Biochemist: How does a nanobody hold a surface where greasy side chains lie among polar groups that must give up water to be buried? The target is ribosome-binding factor A from an unclassified Candidatus Omnitrophota bacterium.

Target sequence: MGRIDRVNQEVKKEVSRVIFQELSDPRLSLVTITSVDVSRDLRNAKIKFSVLGEEKQIQAAQNALNSARGLIRKFVGKNVRMRYTPEINFEYDQSLASSARIDQTLQEIDDERQEDHSGNKEE

Starting nanobody: QVQLQESGGGLVQAGGSLRLSCVASGRIDSRWAEVWFRQAPGKERKFVAAIRLGVITLAESVKGRFTISRDNAKNTVHLQMNSLKPEDTAVYYCHSLNQEYNLDYWGKGTQVTVSS

Predicted starting complex, target first:
Amino acid sequence: MGRIDRVNQEVKKEVSRVIFQELSDPRLSLVTITSVDVSRDLRNAKIKFSVLGEEKQIQAAQNALNSARGLIRKFVGKNVRMRYTPEINFEYDQSLASSARIDQTLQEIDDERQEDHSGNKEE
Amino acid sequence: QVQLQESGGGLVQAGGSLRLSCVASGRIDSRWAEVWFRQAPGKERKFVAAIRLGVITLAESVKGRFTISRDNAKNTVHLQMNSLKPEDTAVYYCHSLNQEYNLDYWGKGTQVTVSS
Repeated sequence: MGRIDRVNQEVKKEVSRVIFQELSDPRLSLVTITSVDVSRDLRNAKIKFSVLGEEKQIQAAQNALNSARGLIRKFVGKNVRMRYTPEINFEYDQSLASSARIDQTLQEIDDERQEDHSGNKEE
Repeated sequence: QVQLQESGGGLVQAGGSLRLSCVASGRIDSRWAEVWFRQAPGKERKFVAAIRLGVITLAESVKGRFTISRDNAKNTVHLQMNSLKPEDTAVYYCHSLNQEYNLDYWGKGTQVTVSS
């Protein structure tokens, strides 16, 4: 796993944490962060999200994320070790707007998510 | 880990009601999103309703007719379906999602058939 892949994973984890632990905006209640792509110069981060819902929920989530961008960036800069904190831009994940992606990855998610969950276990 | 079992499906006449239940056998709480999807034959699985921490979202096609609720003590989510129409005919799937850890689970589905 390369350096930028570790940065992407750390930013994804922190953004997800901030959305669910630090923000109380109900428009974000059903949002999932699906990917993070930090540029090689660390100046920009493209963060993709999905939303459980229809177009109205997608637009509301996009607006809420845009409004919280500064606060989210502040937490990322505080809690992710990088020389510079990238500008954060949120984009709806159009590649899997349907539930079809969820169905196709159920087996893989079961294995991988249990390992990710177990990676923080006390054993 | 978490297993979801749907129940309450069946055959009902248009205008009737059904109540679907989804029981979880594992560790989930109100911070998990609980979701219903449905899939008509030959079509994509479509969002119906979701609840997380008391925040509810309904698809426009079911607004005013369906309600979703959660019984934390019984680890159960309900979908109350009123004023059913033939276009509500589908397999209904329960879905539980922990967005913080990217964990999700699906039930096997329960058939709802609405006859005219």

Structural biologist: It has to cover target F20, L30 and L52 while satisfying the polar groups nearby. All structures and binding effects here are computed, not measured. Numbering is sequential along each chain, not an antibody scheme, and residues are the binder's unless I say target.

Biochemist: T57 in CDR2 rests against target Q57. True or false: T57I changes predicted binding very little.

Structural biologist: True. Isoleucine adds contact with target L30, as does R52, but the pose shifts, A50 loses target L30 and W106 loses target L106. The gains and losses may cancel. We keep the starting design.

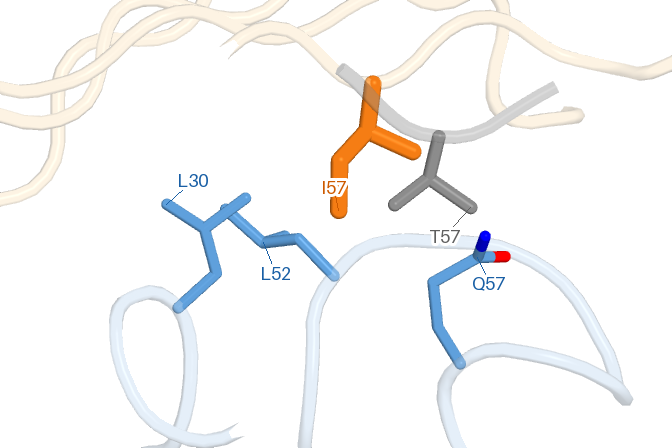
T57I near target L30, L52 and Q57, with the old side chain gray, the new one orange and target residues blue. Each close-up shows one of several predicted models, with close polar atoms joined by dashes; the text follows the consensus of the predictions, so the two can differ.

Biochemist: L58 in CDR2 has no steady target contact. Before I order L58Y, is it predicted to hurt binding?

Structural biologist: No, it helps, and this variant becomes the running best. Tyrosine makes no steady contact either, but the binder shifts and V35 meets target L52, so the benefit may be indirect.

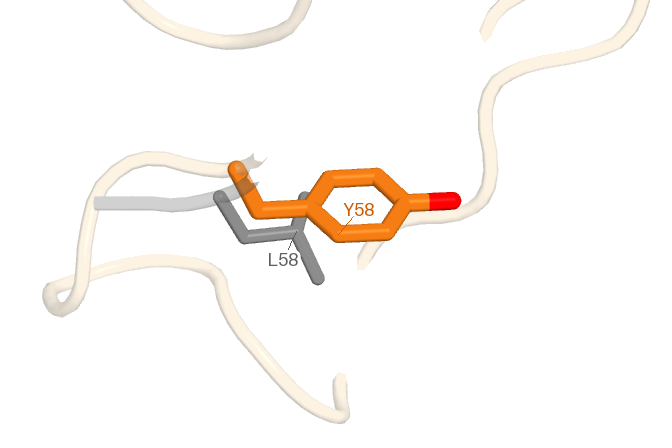
L58Y, with no target residue close enough to draw.

Biochemist: R52 in CDR2 lies against target F20, and its backbone hydrogen-bonds to target S29. Does R52L raise, lower or preserve predicted binding?

Structural biologist: Lowers it sharply, leaving no reliable pose. Leucine may lack the reach and polar tip that arginine brings.

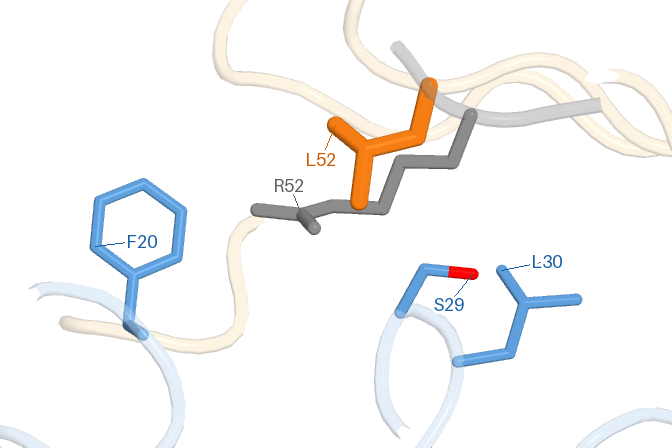
R52L near target F20, S29 and L30.

Biochemist: V55 in CDR2 touches target P26 and S29. Is V55P expected to increase affinity?

Structural biologist: No, a large decrease is expected, and the complex becomes uncertain. Proline restricts the backbone and removes an amide hydrogen, which could distort this loop.

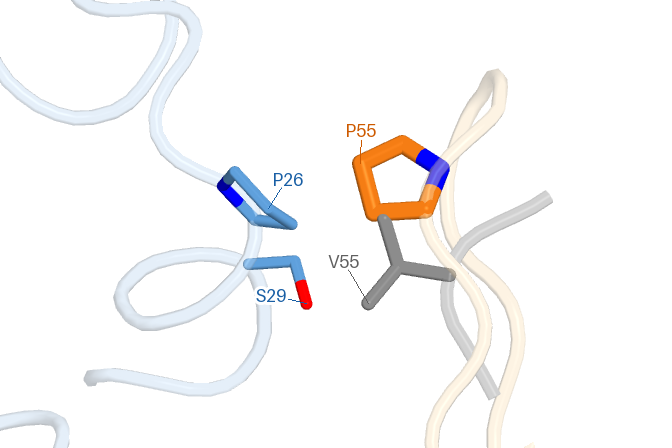
V55P beside target P26 and S29.

Biochemist: A33 in CDR1 grazes target L30 and L52. Rate A33Y as positive, negative or null for predicted affinity.

Structural biologist: Strongly negative, most likely. No convincing arrangement emerges, perhaps because there is room for little more than a methyl group.

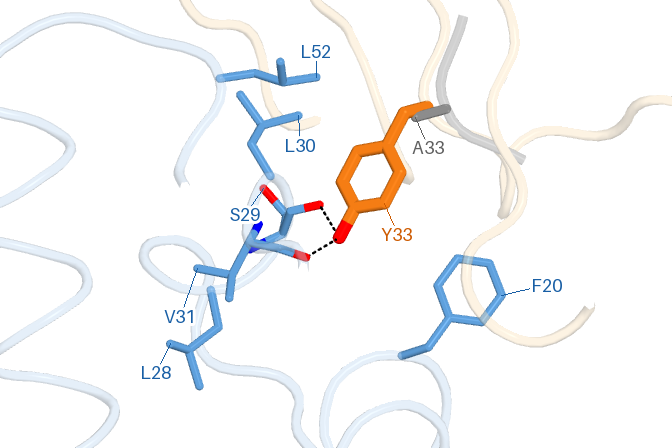
A33Y near target F20, L30 and L52.

Biochemist: Back to R52, beside target F20 and S29. Would R52I help or hurt the modelled interaction?

Structural biologist: Hurt, badly, and the binder finds no dependable placement. As with leucine, a shorter hydrocarbon seems a poor substitute for arginine.

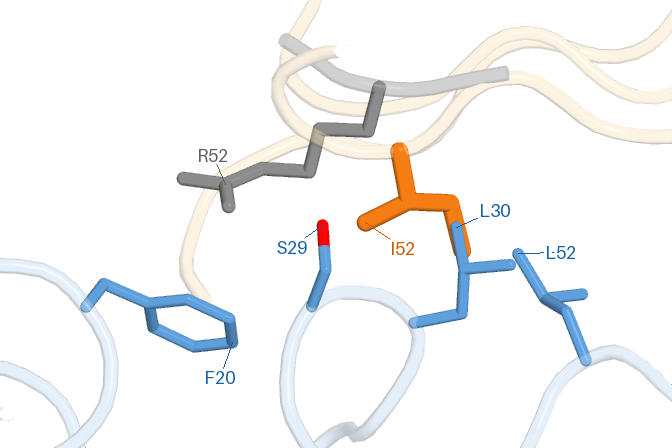
R52I, laid onto the earlier pose, near target F20, S29 and L30.

Biochemist: R52Q puts an amide by those same target residues. True or false: predicted binding changes very little.

Structural biologist: False; it deteriorates greatly, again without a trustworthy pose. Polarity alone is apparently not enough.

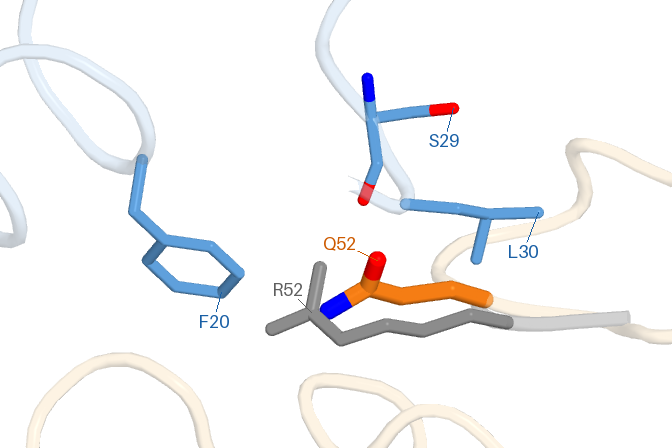
R52Q near target F20, S29 and L30.

Biochemist: L97 in CDR3 contacts target L52. Before L97Y goes on the order sheet, is it predicted to hurt?

Structural biologist: Yes, binding suffers heavily and the docking is unresolved. The larger ring may not fit where leucine meets leucine.

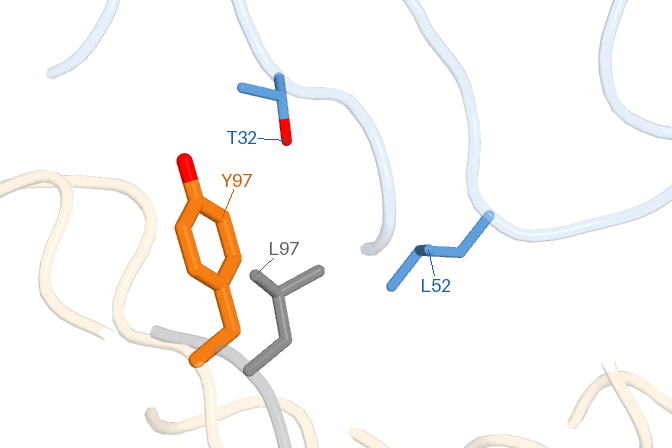
L97Y near target T32 and L52.

Biochemist: Consider R52Q, A59E and E100R together. R52 meets target F20 and S29, A59 in CDR2 brushes target E54, and E100 in CDR3 skims target S16, R17, F20 and Q21. Is predicted binding raised, lowered or preserved?

Structural biologist: Lowered steeply, with no credible pose. The new charges could repel target E54 and R17, but R52Q already does great damage alone, so we cannot judge the other mutations.

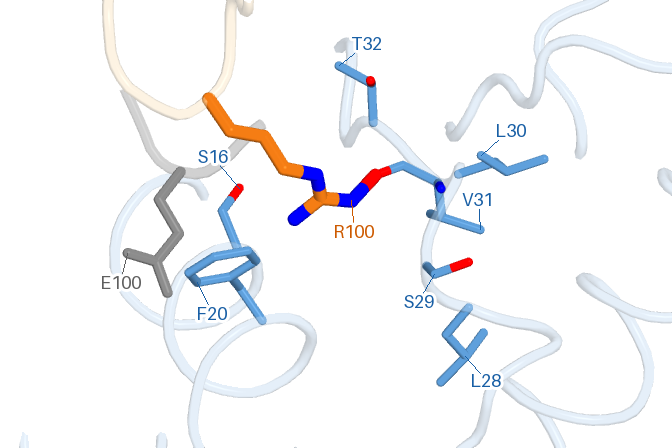
E100R near target S16, F20 and L30.

Biochemist: V35 in CDR1 sits against target L52. Is V35W expected to increase affinity?

Structural biologist: No, expect a large drop, with no well-defined complex. The indole probably crowds a spot that valine already fills.

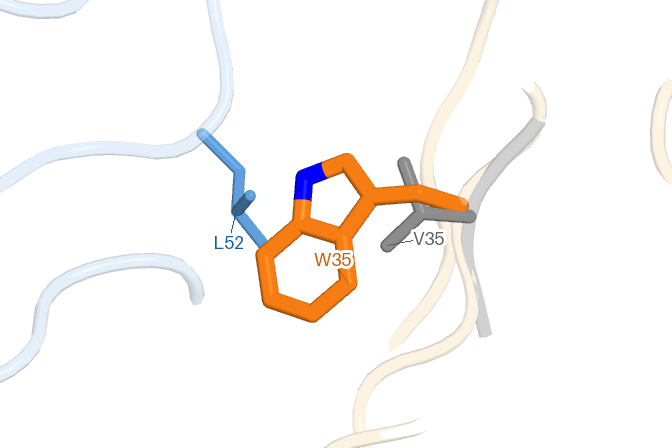
V35W, laid onto the earlier pose, beside target L52.

Biochemist: A33 is only lightly in contact with target L30 and L52. How do you rate A33L for predicted affinity?

Structural biologist: Very negative, most likely, and the pose is uncertain. Both leucine and tyrosine do poorly here, which suggests that a light contact need not mean spare room.

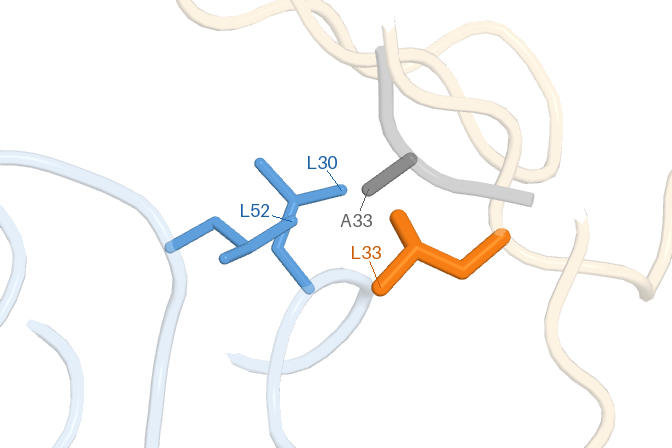
A33L near target L30 and L52.

Biochemist: T57 still touches target Q57. Would T57V help or hurt in the model?

Structural biologist: Help, greatly, making this the running best. The pose adjusts, and valine holds target Q57 while adding target L30. Swapping a hydroxyl for a methyl probably suits that leucine, without the extra bulk that may have offset isoleucine's gain.

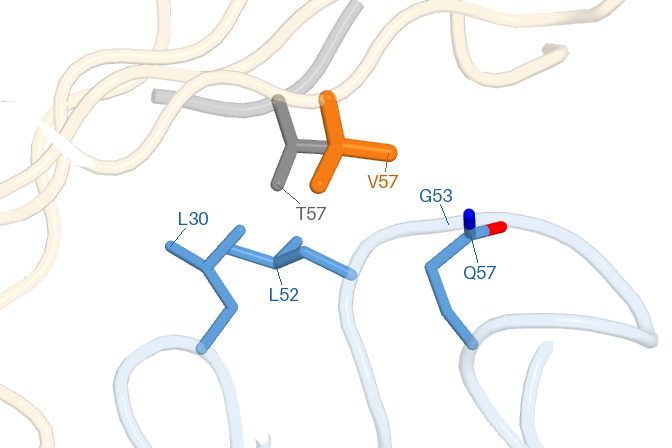
T57V near target L30, L52, G53 and Q57.

Biochemist: Q99 in CDR3 contacts target F20, L30 and V31 and hydrogen-bonds to the backbone of target S29 and V31. True or false: Q99P changes predicted binding very little.

Structural biologist: True. Proline loses those bonds and, in a shifted pose, touches target F20 and T32. A50 leaves target L52 and E100 leaves target Q21, but L97 picks up target L52 and N102 picks up target T32, which may compensate. Glutamine stays.

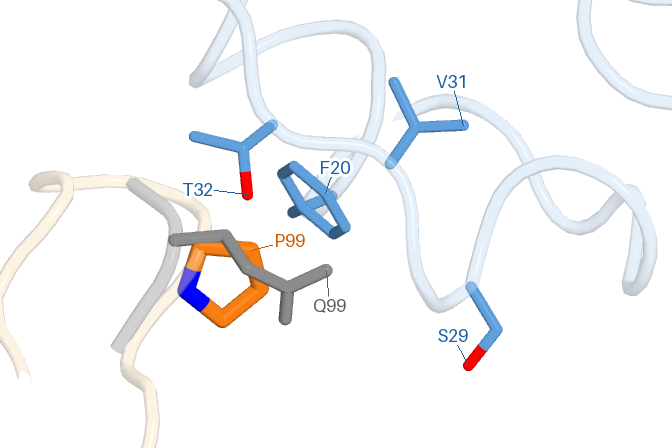
Q99P near target F20, S29, V31 and T32, with the old binder laid onto the new pose.

Biochemist: N98 in CDR3 has no consistent partner on the target. Before I order N98L, is it expected to hurt?

Structural biologist: No, it improves predicted binding, and we carry it forward. Leucine has no steady partner either, though E100 now reaches target S16. An effect on loop shape is possible, but the contacts do not settle it.

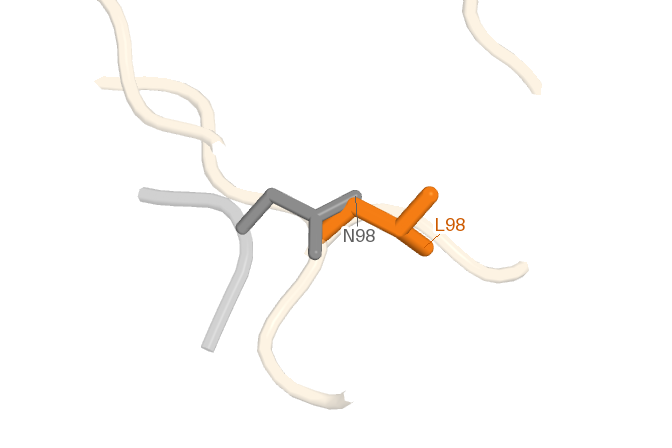
N98L, with no target residue within drawing range.

Biochemist: Consider Q99P with L98 in place. Q99 still meets target F20, L30 and V31 and bonds to the backbone of target S29 and V31. Does it raise, lower or preserve predicted binding?

Structural biologist: Lowers it greatly. The binder moves and proline touches only target T32. R52 loses its hydrogen bond to target S29, and E100 loses target S16 and R17. This version of the loop seems unable to compensate for the missing glutamine, so a mutation's tolerance can depend on its neighbors.

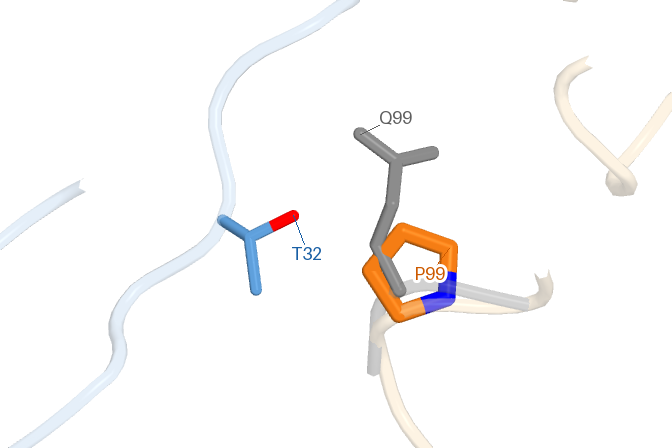
Q99P beside target T32, with the old binder laid onto the new pose.

Biochemist: A59 just brushes target E54. Is A59W expected to increase affinity?

Structural biologist: No, a large decrease is expected. Tryptophan does lie against target E54, but the shifted pose brings E60 near that like charge. Q99 also loses target L30, and E100 loses target S16 and R17. The bulk may lever the binder out of position.

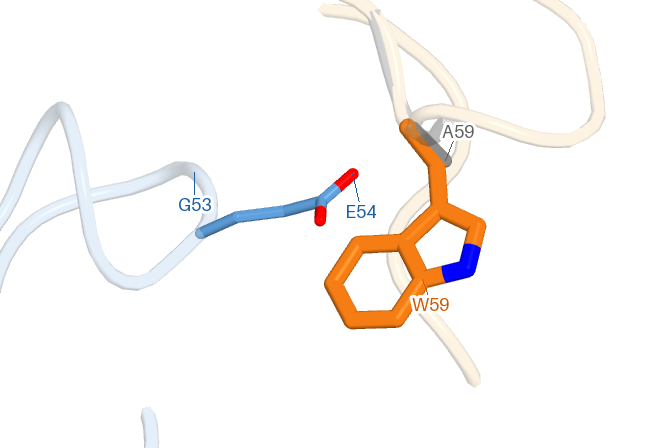
A59W near target G53 and E54, with the old binder laid onto the new pose.

Biochemist: R52 now covers target F20 and L30 and hydrogen-bonds to target S29. Rate R52N for predicted affinity.

Structural biologist: Strongly negative, most likely. Asparagine bonds to the backbone of target S29 but loses both nonpolar contacts, probably being too short. As the pose shifts, L53 gains target S29 and Q99 bonds to the backbone of target L30, evidently without making up the loss.

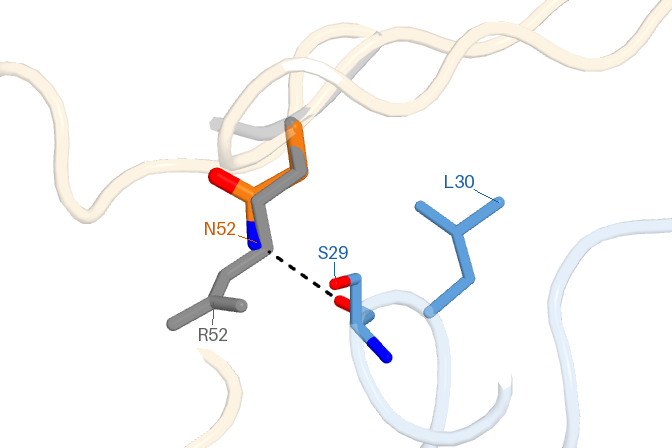
R52N near target S29 and L30, with the old binder laid onto the new pose.

Biochemist: Given those same arginine contacts, would R52H help or hurt the modelled interaction?

Structural biologist: Hurt, severely. Histidine keeps target F20 and L30 and bonds to the backbone of target S29, yet the binder shifts, Q99 loses target L30, and E100 loses target S16 and R17. Arginine's length and charge may help position the whole interface.

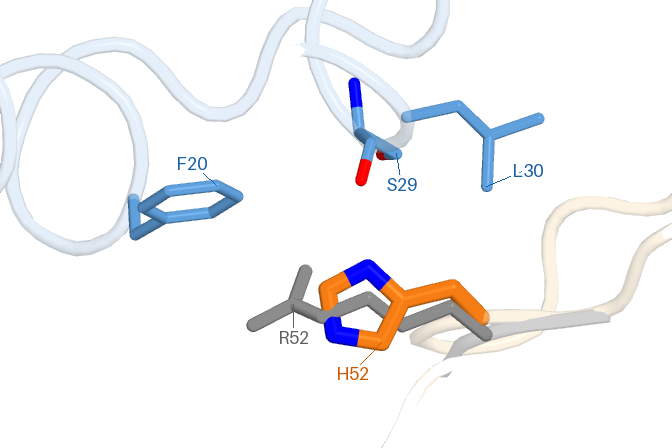
R52H near target F20, S29 and L30, with the old binder laid onto the new pose.

Biochemist: G54 in CDR2 and L103 in CDR3 lack steady contacts, and Y101 in CDR3 grazes target Q21. True or false: G54T, Y101F and L103I together change predicted binding very little.

Structural biologist: False; it improves, and we keep them all. None of the new residues contacts the target steadily, but the pose shifts, framework E44 meets target Q104, and V55 reaches target L30. The effect looks indirect, and no single mutation can take the credit.

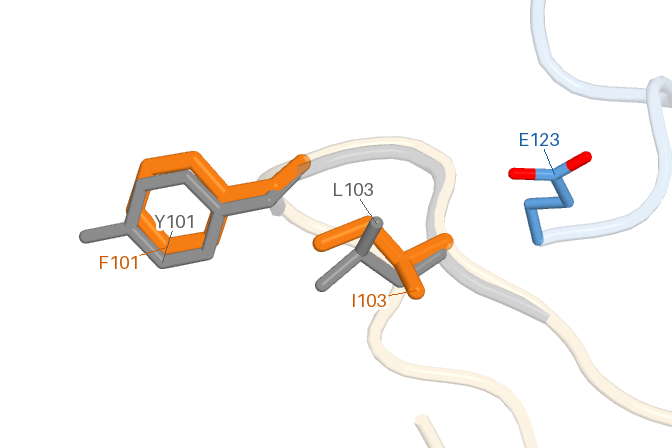
Y101F and L103I with target E123, the old binder laid onto the new pose.

Biochemist: Which design is best overall?

Structural biologist: That one, carrying G54T, T57V, L58Y, N98L, Y101F and L103I. It has a confident modelled interface and is predicted to bind far better than the start.

Final nanobody: QVQLQESGGGLVQAGGSLRLSCVASGRIDSRWAEVWFRQAPGKERKFVAAIRLTVIVYAESVKGRFTISRDNAKNTVHLQMNSLKPEDTAVYYCHSLLQEFNIDYWGKGTQVTVSS

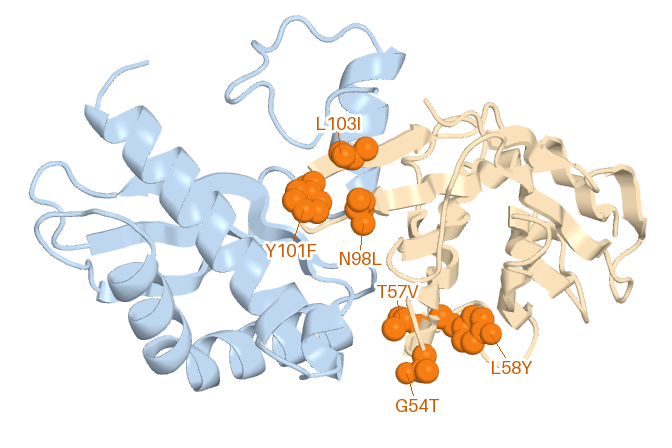
The final complex, with the target pale blue, the binder pale orange and side chains that differ from the start as orange spheres.

Biochemist: So what does this target want from a binder?

Structural biologist: The predictions favor compact nonpolar side chains around its leucines: A50, V55 and V57 on target L30, and V35, alongside framework F47, on target L52. They favor arginine at 52 and glutamine at 99, which both cover target F20 and hydrogen-bond to target S29, with Q99 also bonding to the backbone of target V31. Further hydrogen bonds join E100 to target Q21, N102 to the backbone of target I33, and the E60 backbone to target E54. Positions without steady contact, such as 58 and 98, can matter too.

The predictions argue against added bulk at 33, 35, 59 and 97, proline at 55 or at 99 beside L98, and every replacement tried for R52.